The target is the ParB N-terminal domain-containing protein from Escherichia coli.

Target sequence: MIQIRFGDNFNYLETNKLIPSKELLENVKRSHKYHQIVTSIESLGIIEPIIVFYDKDKDVTKILDGHLRVEALKDLGIEKAPCILSSID

Starting binder: QSLKELKKYRHEYAIKVLAELFEVLPPSKYKFMFLQYALGKNPDDYGDGGAVDFNSPEDQKKFEDFLKFLRKKVEKRRQ

Structure prediction before any mutation:
């Protein structure tokens, strides 16, 4: 039985509410890397959570690591993303 | 709680998940996924040309060593 636990910093968050902290290259979704990410999530599900930071002053959740996986989740229509909340930006 | 520490923790977690999946997934059918983790990288770390080359003897050996590693982890977990 697989049990996934990351303690109190783990949450499922709405994929569409995760804000990139860097600009993605315009053609990144045509890359072999992106295709491999989509295939991995489609076949096995998302194994590694997105690392995010919640900026309470602006009420936004920024992606620290996992930008391509978030895009893959959106393209696959997956509305909730597993996330680990970082205490530092 | 640095980003580097979170990435290490996340990678170790992924290994635990793969060890659990190893018993129900045929690794030969999912070689790409298991090889990615055998190389010590998550999908976000590969570049645009990061397709896995199963014909490389070095990478084939890393894949086989990783499967041996996973088998041992599964056996220890069941004790």
């Amino acid at each position: 039985m697989i049990q996934i636990r990351f303690g109190d910093n783990f949450n499922y968050l709405e994929t569409n509410k995760l804000i990139p902290s860097k600009e993605l290259l315009e053609n990144v979704k045509r890359s072999h890397k992106y295709h491999q990410i989509v295939t991995s999530i489609e076949s096995l599900g998302i194994i590694e959570p997105i690392i995010v930071f919640y900026d309470k002053d602006k009420d936004v959740t920024k992606i620290l690591d996992g930008h391509l996986r978030v895009e893959a989740l959106k393209d696959l229509g997956i509305e909730k993303a597993p996330c680990i909340l970082s205490s530092i930006d | 709680q640095s980003l580097k520490e979170l990435k290490k923790y996340r990678h170790e977690y992924a290994i635990k998940v793969l060890a659990e999946l190893f018993e129900v997934l045929p690794p030969s059918k999912y070689k790409f996924m298991f090889l990615q983790y055998a190389l010590g990288k998550n999908p976000d770390d590969y570049g645009d040309g990061g397709a896995v080359d199963f014909n490389s003897p070095e990478d084939q050996k890393k894949f086989e060593d990783f499967l041996k590693f996973l088998r041992k982890k599964v056996e220890k977990r069941r004790q």

Every structure and binding outcome here is a computed prediction, and none has been measured in an experiment.

If Leu25 to Met and Phe32 to Tyr go into the binder, is the predicted complex more or less stable? Less stable. One substitution puts a more flexible side chain in a loop, and the other adds a hydroxyl in the second helix. Neither this variant nor the starting design has a reliable placement on the target, so contacts cannot explain the loss.

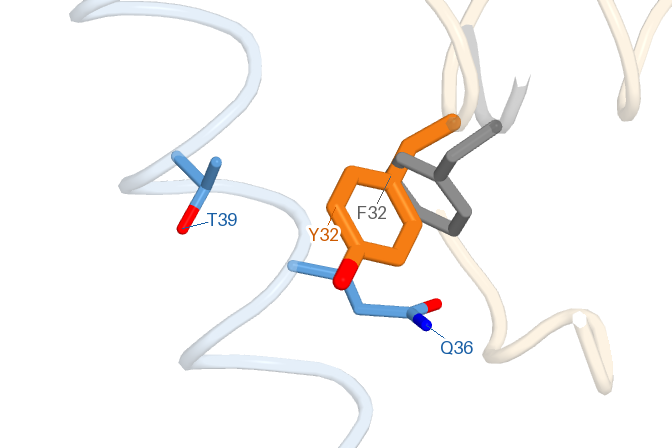
Binder Phe32 to Tyr, with the old side chain in gray, the new one in orange, and target Gln36 and Thr39 in blue. Dashes in these pictures mark polar contacts in a single prediction; some don't hold up in repeat predictions, and the text doesn't count them.

Would ordering Lys7 to Val with Leu18 to Ala give me a better binder? No, a worse one is predicted. The binder's first helix gives up a positive charge and some hydrophobic bulk, and where it docks remains uncertain.

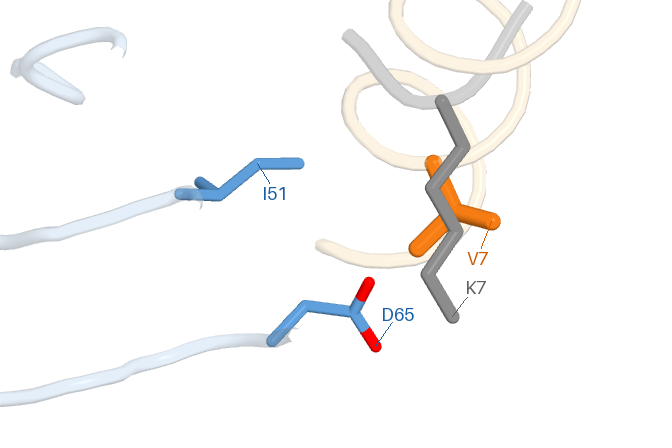
Binder Lys7 to Val, with target Ile51 and Asp65.

Are Tyr13 to Arg and Tyr46 to Asp in the binder expected to raise or lower binding? Neither, as it likely stays about the same. Aromatic rings in the first helix and a loop become charged groups, but no clear binding mode emerges. The starting design stays.

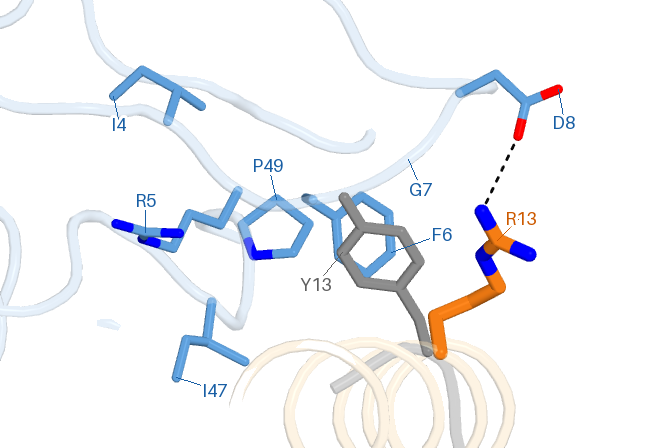
Binder Tyr13 to Arg, with target residues including Ile4, Arg5 and Phe6.

With binder Leu25 changed to Glu and Tyr37 to Gln, does predicted binding drop? Yes, it drops. A loop position and a second-helix position both become more polar, though there are no dependable contacts to tie this to the result.

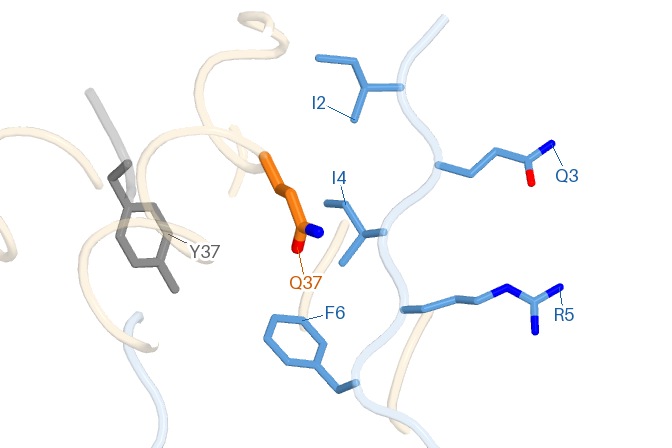
Binder Tyr37 to Gln, with target Ile2 through Phe6 and the old binder overlaid on the new pose.

Do Glu20 to Arg and Met33 to Lys in the binder make the modelled complex more or less stable? Less stable. The first and second helices both become more positive, and the binder still finds no convincing site.

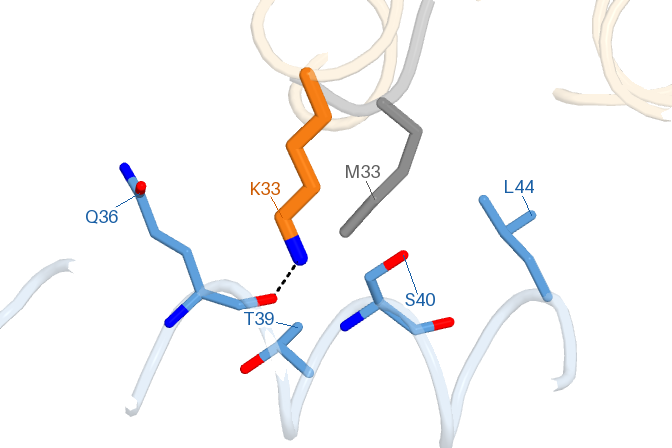
Binder Met33 to Lys, with target Gln36, Thr39, Ser40 and Leu44.

Would I get a better binder from Asp44 to Asn and Tyr46 to Lys? No, the prediction is worse. These loop substitutions remove an acid and add a base. With the docking unresolved, the cause stays open.

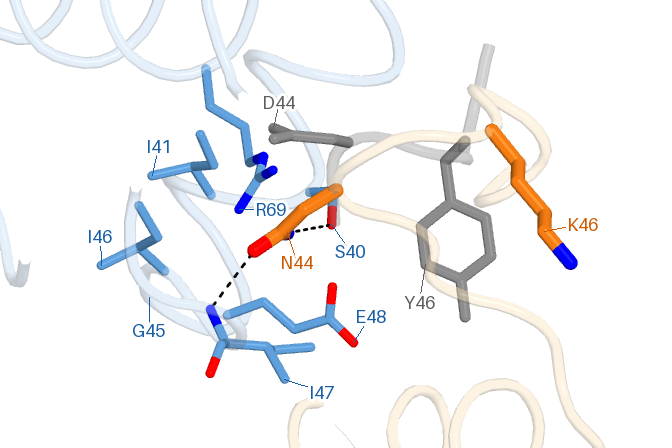
Binder Asp44 to Asn and Tyr46 to Lys, with target residues including Ile47, Glu48 and Arg69 and the old binder overlaid on the new pose.

Should we expect binder Arg10 to Lys and Asp48 to Ser to raise or lower binding? Lower it, most likely. The first helix keeps its charge but loses arginine's broad hydrogen-bonding group, while a loop loses an acid. Neither design is placed firmly enough to show which matters.

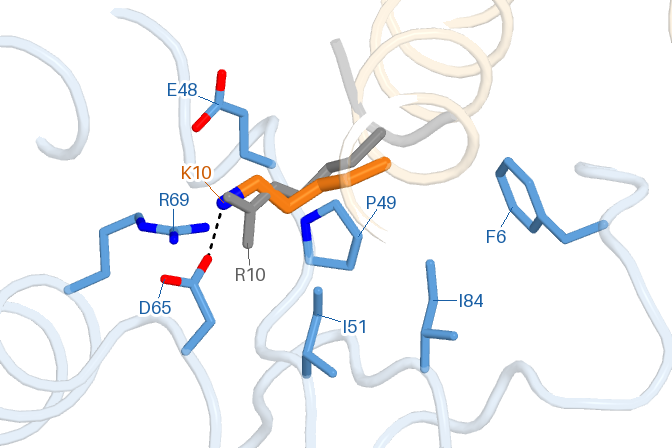
Binder Arg10 to Lys, with target residues including Glu48, Pro49 and Asp65.

Does computed binding fall when binder Leu6 becomes Met and Tyr37 becomes Lys? Yes, it falls. The first-helix swap stays hydrophobic, whereas the second helix trades a ring for a charge. Again there is no trustworthy interface to interpret.

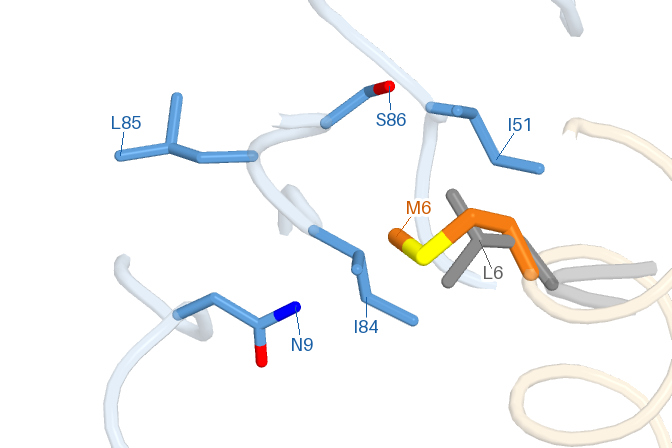
Binder Leu6 to Met, with target residues including Ile51, Ile84 and Ser86.

If the binder takes Leu3 to Glu and Asp48 to Gln, is the predicted complex more or less stable? Less stable. In effect, a negative charge moves from a loop to the first helix, and the binder's position remains unsettled.

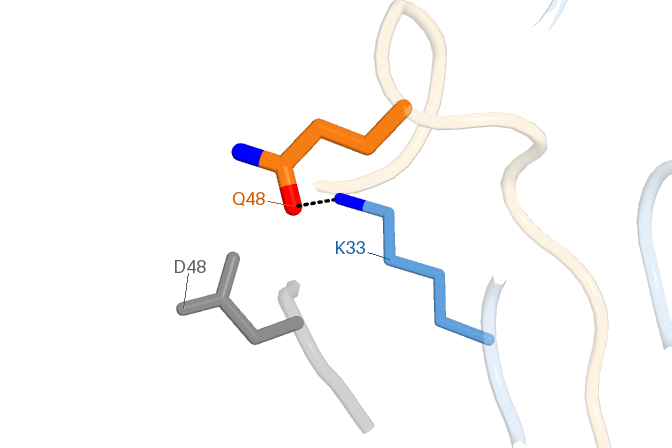
Binder Asp48 to Gln, with target Lys33 and the old binder overlaid on the new pose.

Would ordering Leu21 to Phe and Ala51 to Leu improve on the binder I have? No, it is predicted to be worse. Larger hydrophobic side chains in the first helix and a loop offer more surface to bury, yet no definite fit appears.

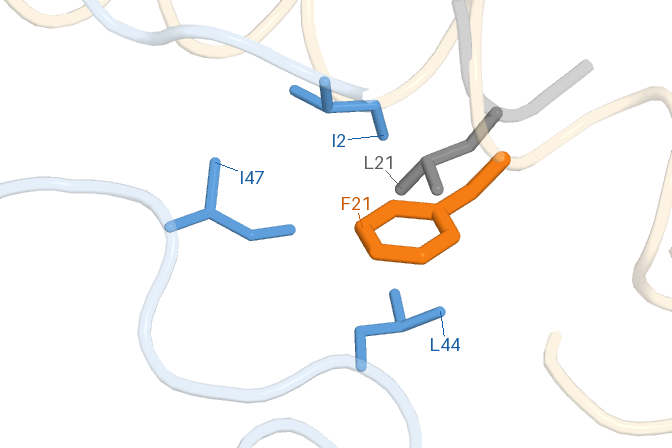
Binder Leu21 to Phe, with target Ile2, Leu44 and Ile47.

Against the best design so far, do binder Leu18 to Thr and Asp45 to Asn raise or lower expected binding? They probably lower it. Threonine generally suits a helix less well than leucine, and asparagine neutralizes a loop charge, but the docking is too uncertain to test either explanation. The starting design is kept.

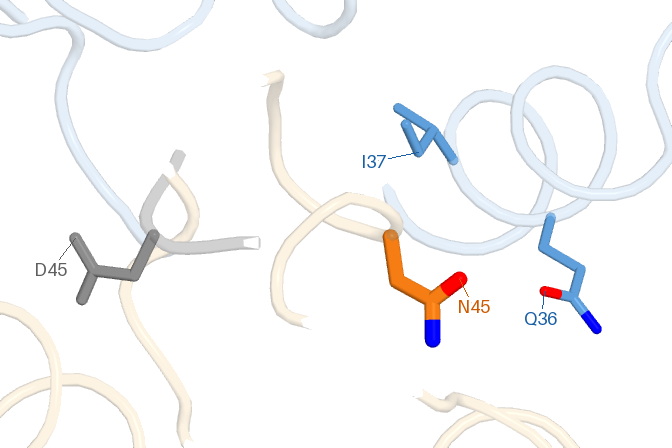
Binder Asp45 to Asn, with target Gln36 and Ile37 and the old binder overlaid on the new pose.

Take binder Pro43 to Ala together with Gly50 to Val: does predicted binding drop? No, it climbs sharply, and the binder now has a well-defined place on the target. Both loop substitutions are carried forward.

Their own contacts do not explain the gain. Ala43 makes no consistent contact, and Val50 only grazes target Lys33. Proline restricts a backbone and glycine frees it, so replacing them may reshape the loop in a way that lets the rest of the binder dock. This step cannot separate their contributions.

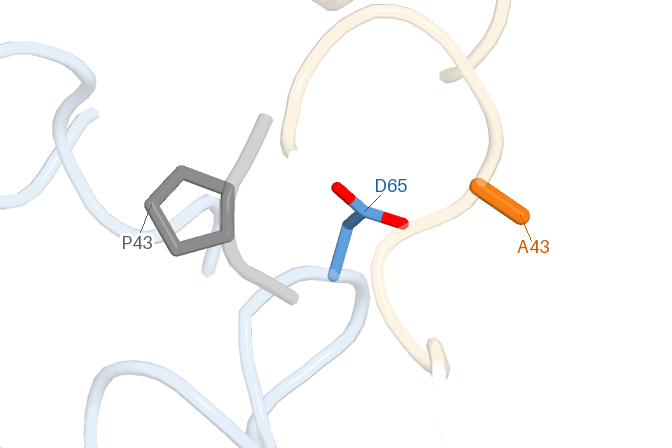
Binder Pro43 to Ala, with target Asp65 and the old binder overlaid on the new pose.

If Arg10 to Glu and Gly47 to Leu go into this new binder, is the modelled complex more or less stable? Far less stable, and the clear docking is lost. Arg10, in the first helix, lies against target Glu48, Pro49 and Ile51, hydrogen-bonds to the Pro49 backbone and forms a salt bridge with Asp65.

Although target Arg69 is also close, a glutamate would break that bridge and plausibly be repelled by the target's acids. Binder Gly47 only brushes target Leu25, Val28, Lys33 and Leu68, but a bulky leucine in that loop could contribute too.

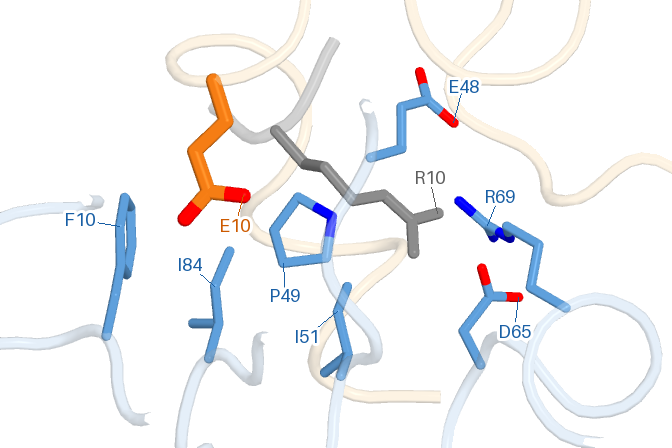
Binder Arg10 to Glu, overlaid on the earlier pose, with target residues including Glu48, Asp65 and Arg69.

Would Lys7 to Phe and Asp44 to Ser give me a better binder? No, a much worse one is predicted, with no reliable placement. Lys7, in the first helix, rests against target Asp65 and forms a salt bridge that phenylalanine cannot make. Loop residue Asp44 has only slight contact with target Leu68, so the lost bridge seems the likelier cause.

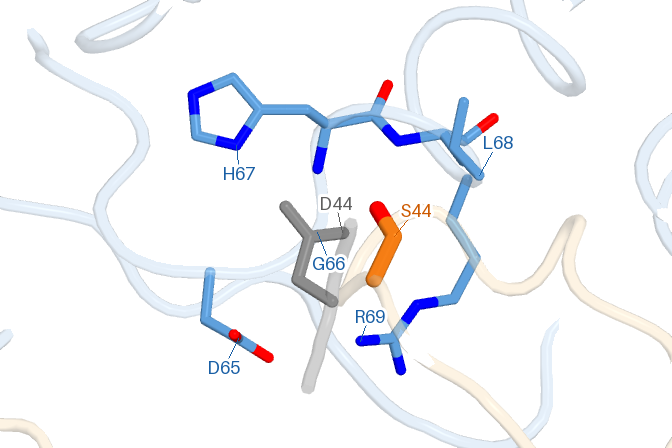
Binder Asp44 to Ser, overlaid on the earlier pose, with target Asp65 through Arg69.

Are binder Lys7 to Asn and Asp45 to Ile expected to raise or lower binding? Lower it, and by a lot, leaving the docking uncertain. Asparagine is polar but lacks the charge to pair with target Asp65. In the loop, isoleucine's side chain cannot replace the hydrogen bond from Asp45 to target His67. Either loss could matter.

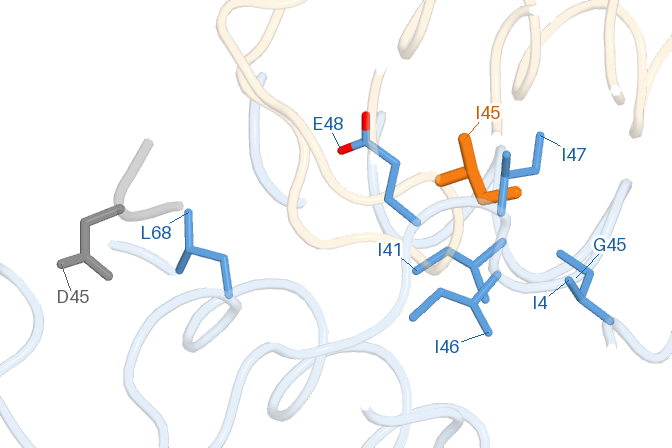
Binder Asp45 to Ile, overlaid on the earlier pose, with target residues including Ile47, Glu48 and Leu68.

With binder Leu3 changed to Glu and Tyr13 to Ala, does computed binding drop? Yes, steeply, and the binder no longer settles in a definite position. In the best design so far, Leu3 sits against target Ile51 and Tyr13 hydrogen-bonds to the backbone of target Arg5. A charge is a poor partner for isoleucine, and alanine has neither tyrosine's reach nor its hydroxyl, so both substitutions may loosen the first helix's hold.

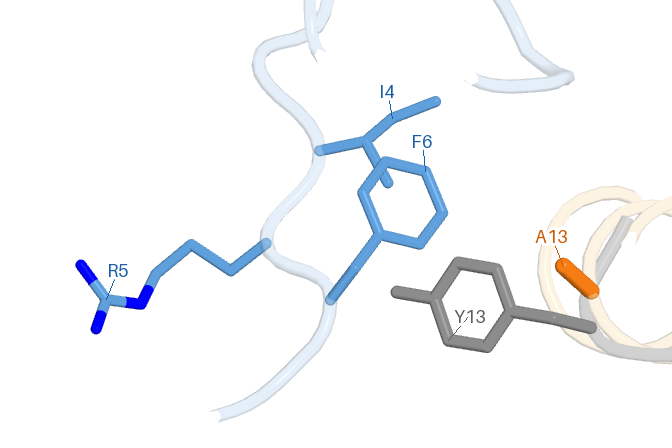
Binder Tyr13 to Ala, overlaid on the earlier pose, with target Ile4, Arg5 and Phe6.

Do Gln36 to His and Tyr46 to Glu in the binder make the predicted complex more or less stable? More stable, and both are carried forward. In the second helix, binder Gln36 touches target Ser40 and Ile47 and hydrogen-bonds to the backbone of Gly45 and Ile47. His36 keeps that packing and extends it to target Ile41, Leu44 and Glu48. Its hydrogen bonds go to Glu48 and to the backbone of Ser40 and Gly45.

Some contacts are given up. In the loop, Tyr46 has a backbone hydrogen bond to target Lys33, whereas Glu46 merely skims target Lys22. Binder Phe32 also leaves target Ser40. The fuller fit of histidine's polar ring is a plausible source of the gain, though neither substitution is tested alone.

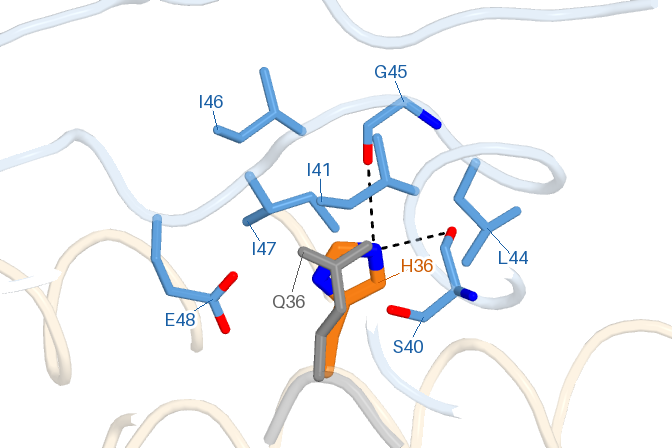
Binder Gln36 to His, with target Ser40, Ile41 and Leu44 through Glu48.

Would ordering Leu35 to Asn and Gly40 to Asn give me a better binder than I have now? No, it is predicted to be worse. In the second helix, Leu35 leans on target Gln36 and Ser40. Asn35 keeps the first contact and turns the second into a hydrogen bond. Gly40 scarcely reaches target Glu48 and Arg69, while Asn40 presses against Glu48.

Elsewhere, binder Tyr13 meets target Pro49, and binder Phe32 regains target Ser40. Added contacts thus need not help, perhaps because burying polar amides costs more than they return.

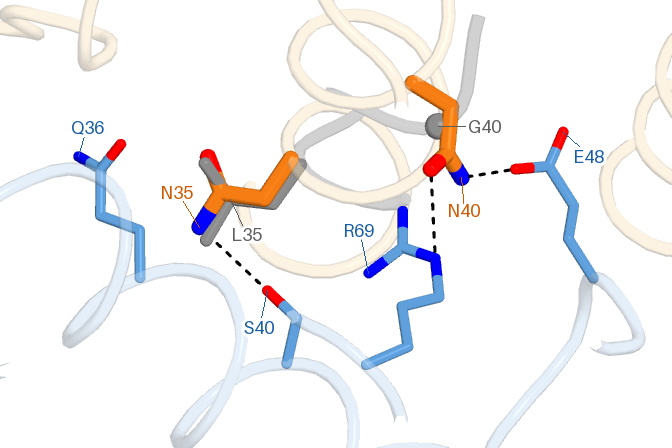
Binder Leu35 to Asn and Gly40 to Asn, with target Gln36, Ser40, Glu48 and Arg69.

Should binder Ala14 to Leu and Gly49 to Lys raise or lower predicted binding? Neither, as it holds about steady, and the pair is not kept. In the first helix, Leu14 makes fuller contact with target Ile47 and Glu48, which alanine only grazes. In the loop, Lys49 loses glycine's faint contact with target Lys33.

Nearby, the backbones of binder Asn42 and Asp44 gain hydrogen bonds to target Lys33 and Lys22, respectively, and Asp44 replaces Asp45 against Lys22. Binder Asp45 escapes the like charge of target Asp65 but loses its bond to the target Gly66 backbone. These gains and losses may simply cancel.

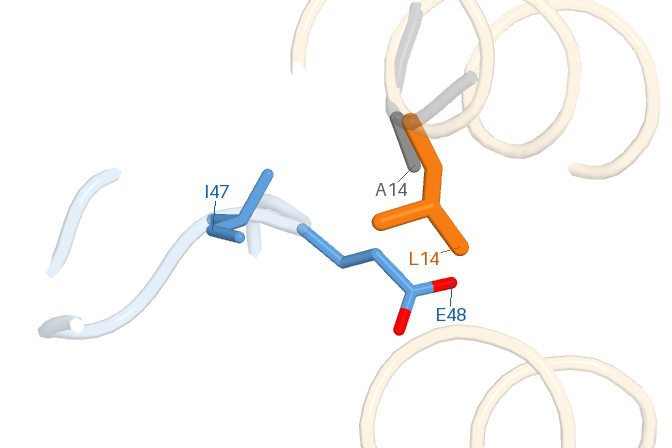
Binder Ala14 to Leu, with target Ile47 and Glu48.

The best design overall carries Gln36 to His, Pro43 to Ala, Tyr46 to Glu and Gly50 to Val. It has a confidently modelled interface and is predicted to bind far better than the start.

Final binder: QSLKELKKYRHEYAIKVLAELFEVLPPSKYKFMFLHYALGKNADDEGDGVAVDFNSPEDQKKFEDFLKFLRKKVEKRRQ

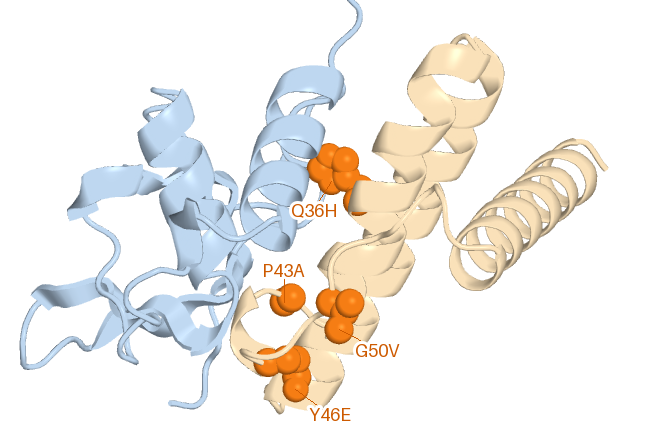
The final complex, with the target in pale blue, the binder in pale orange, and side chains that differ from the start as orange spheres.

What does this target want from a binder? In the first helix, the predictions favor positive side chains at positions 7 and 10, paired with target Asp65. Hydrophobic and aromatic residues surround them: binder Leu3 and Leu6 cover target Ile51, Tyr9 meets target Ile84, Tyr13 meets target Phe6 and Phe10, and Val17 and Leu21 cover target Ile4.

In the second helix, the favored design has histidine at 36, which both packs and hydrogen-bonds along the target stretch from Ser40 to Glu48. Beside it, hydrophobic Phe32 and Met33 rest on target Leu44, and Leu35 and Leu39 on target Gln36. In the following loop, the predictions favor Ala43 and Val50 together, possibly for their effect on shape, with Asp45 hydrogen-bonding to target His67.

Since every step pairs its substitutions, warnings about single positions are inferences. Still, the predictions argue against removing the binder's positive charge at 7 or reversing it at 10, charging position 3, trimming the ring at 13, making 45 hydrophobic, or putting asparagines at 35 and 40.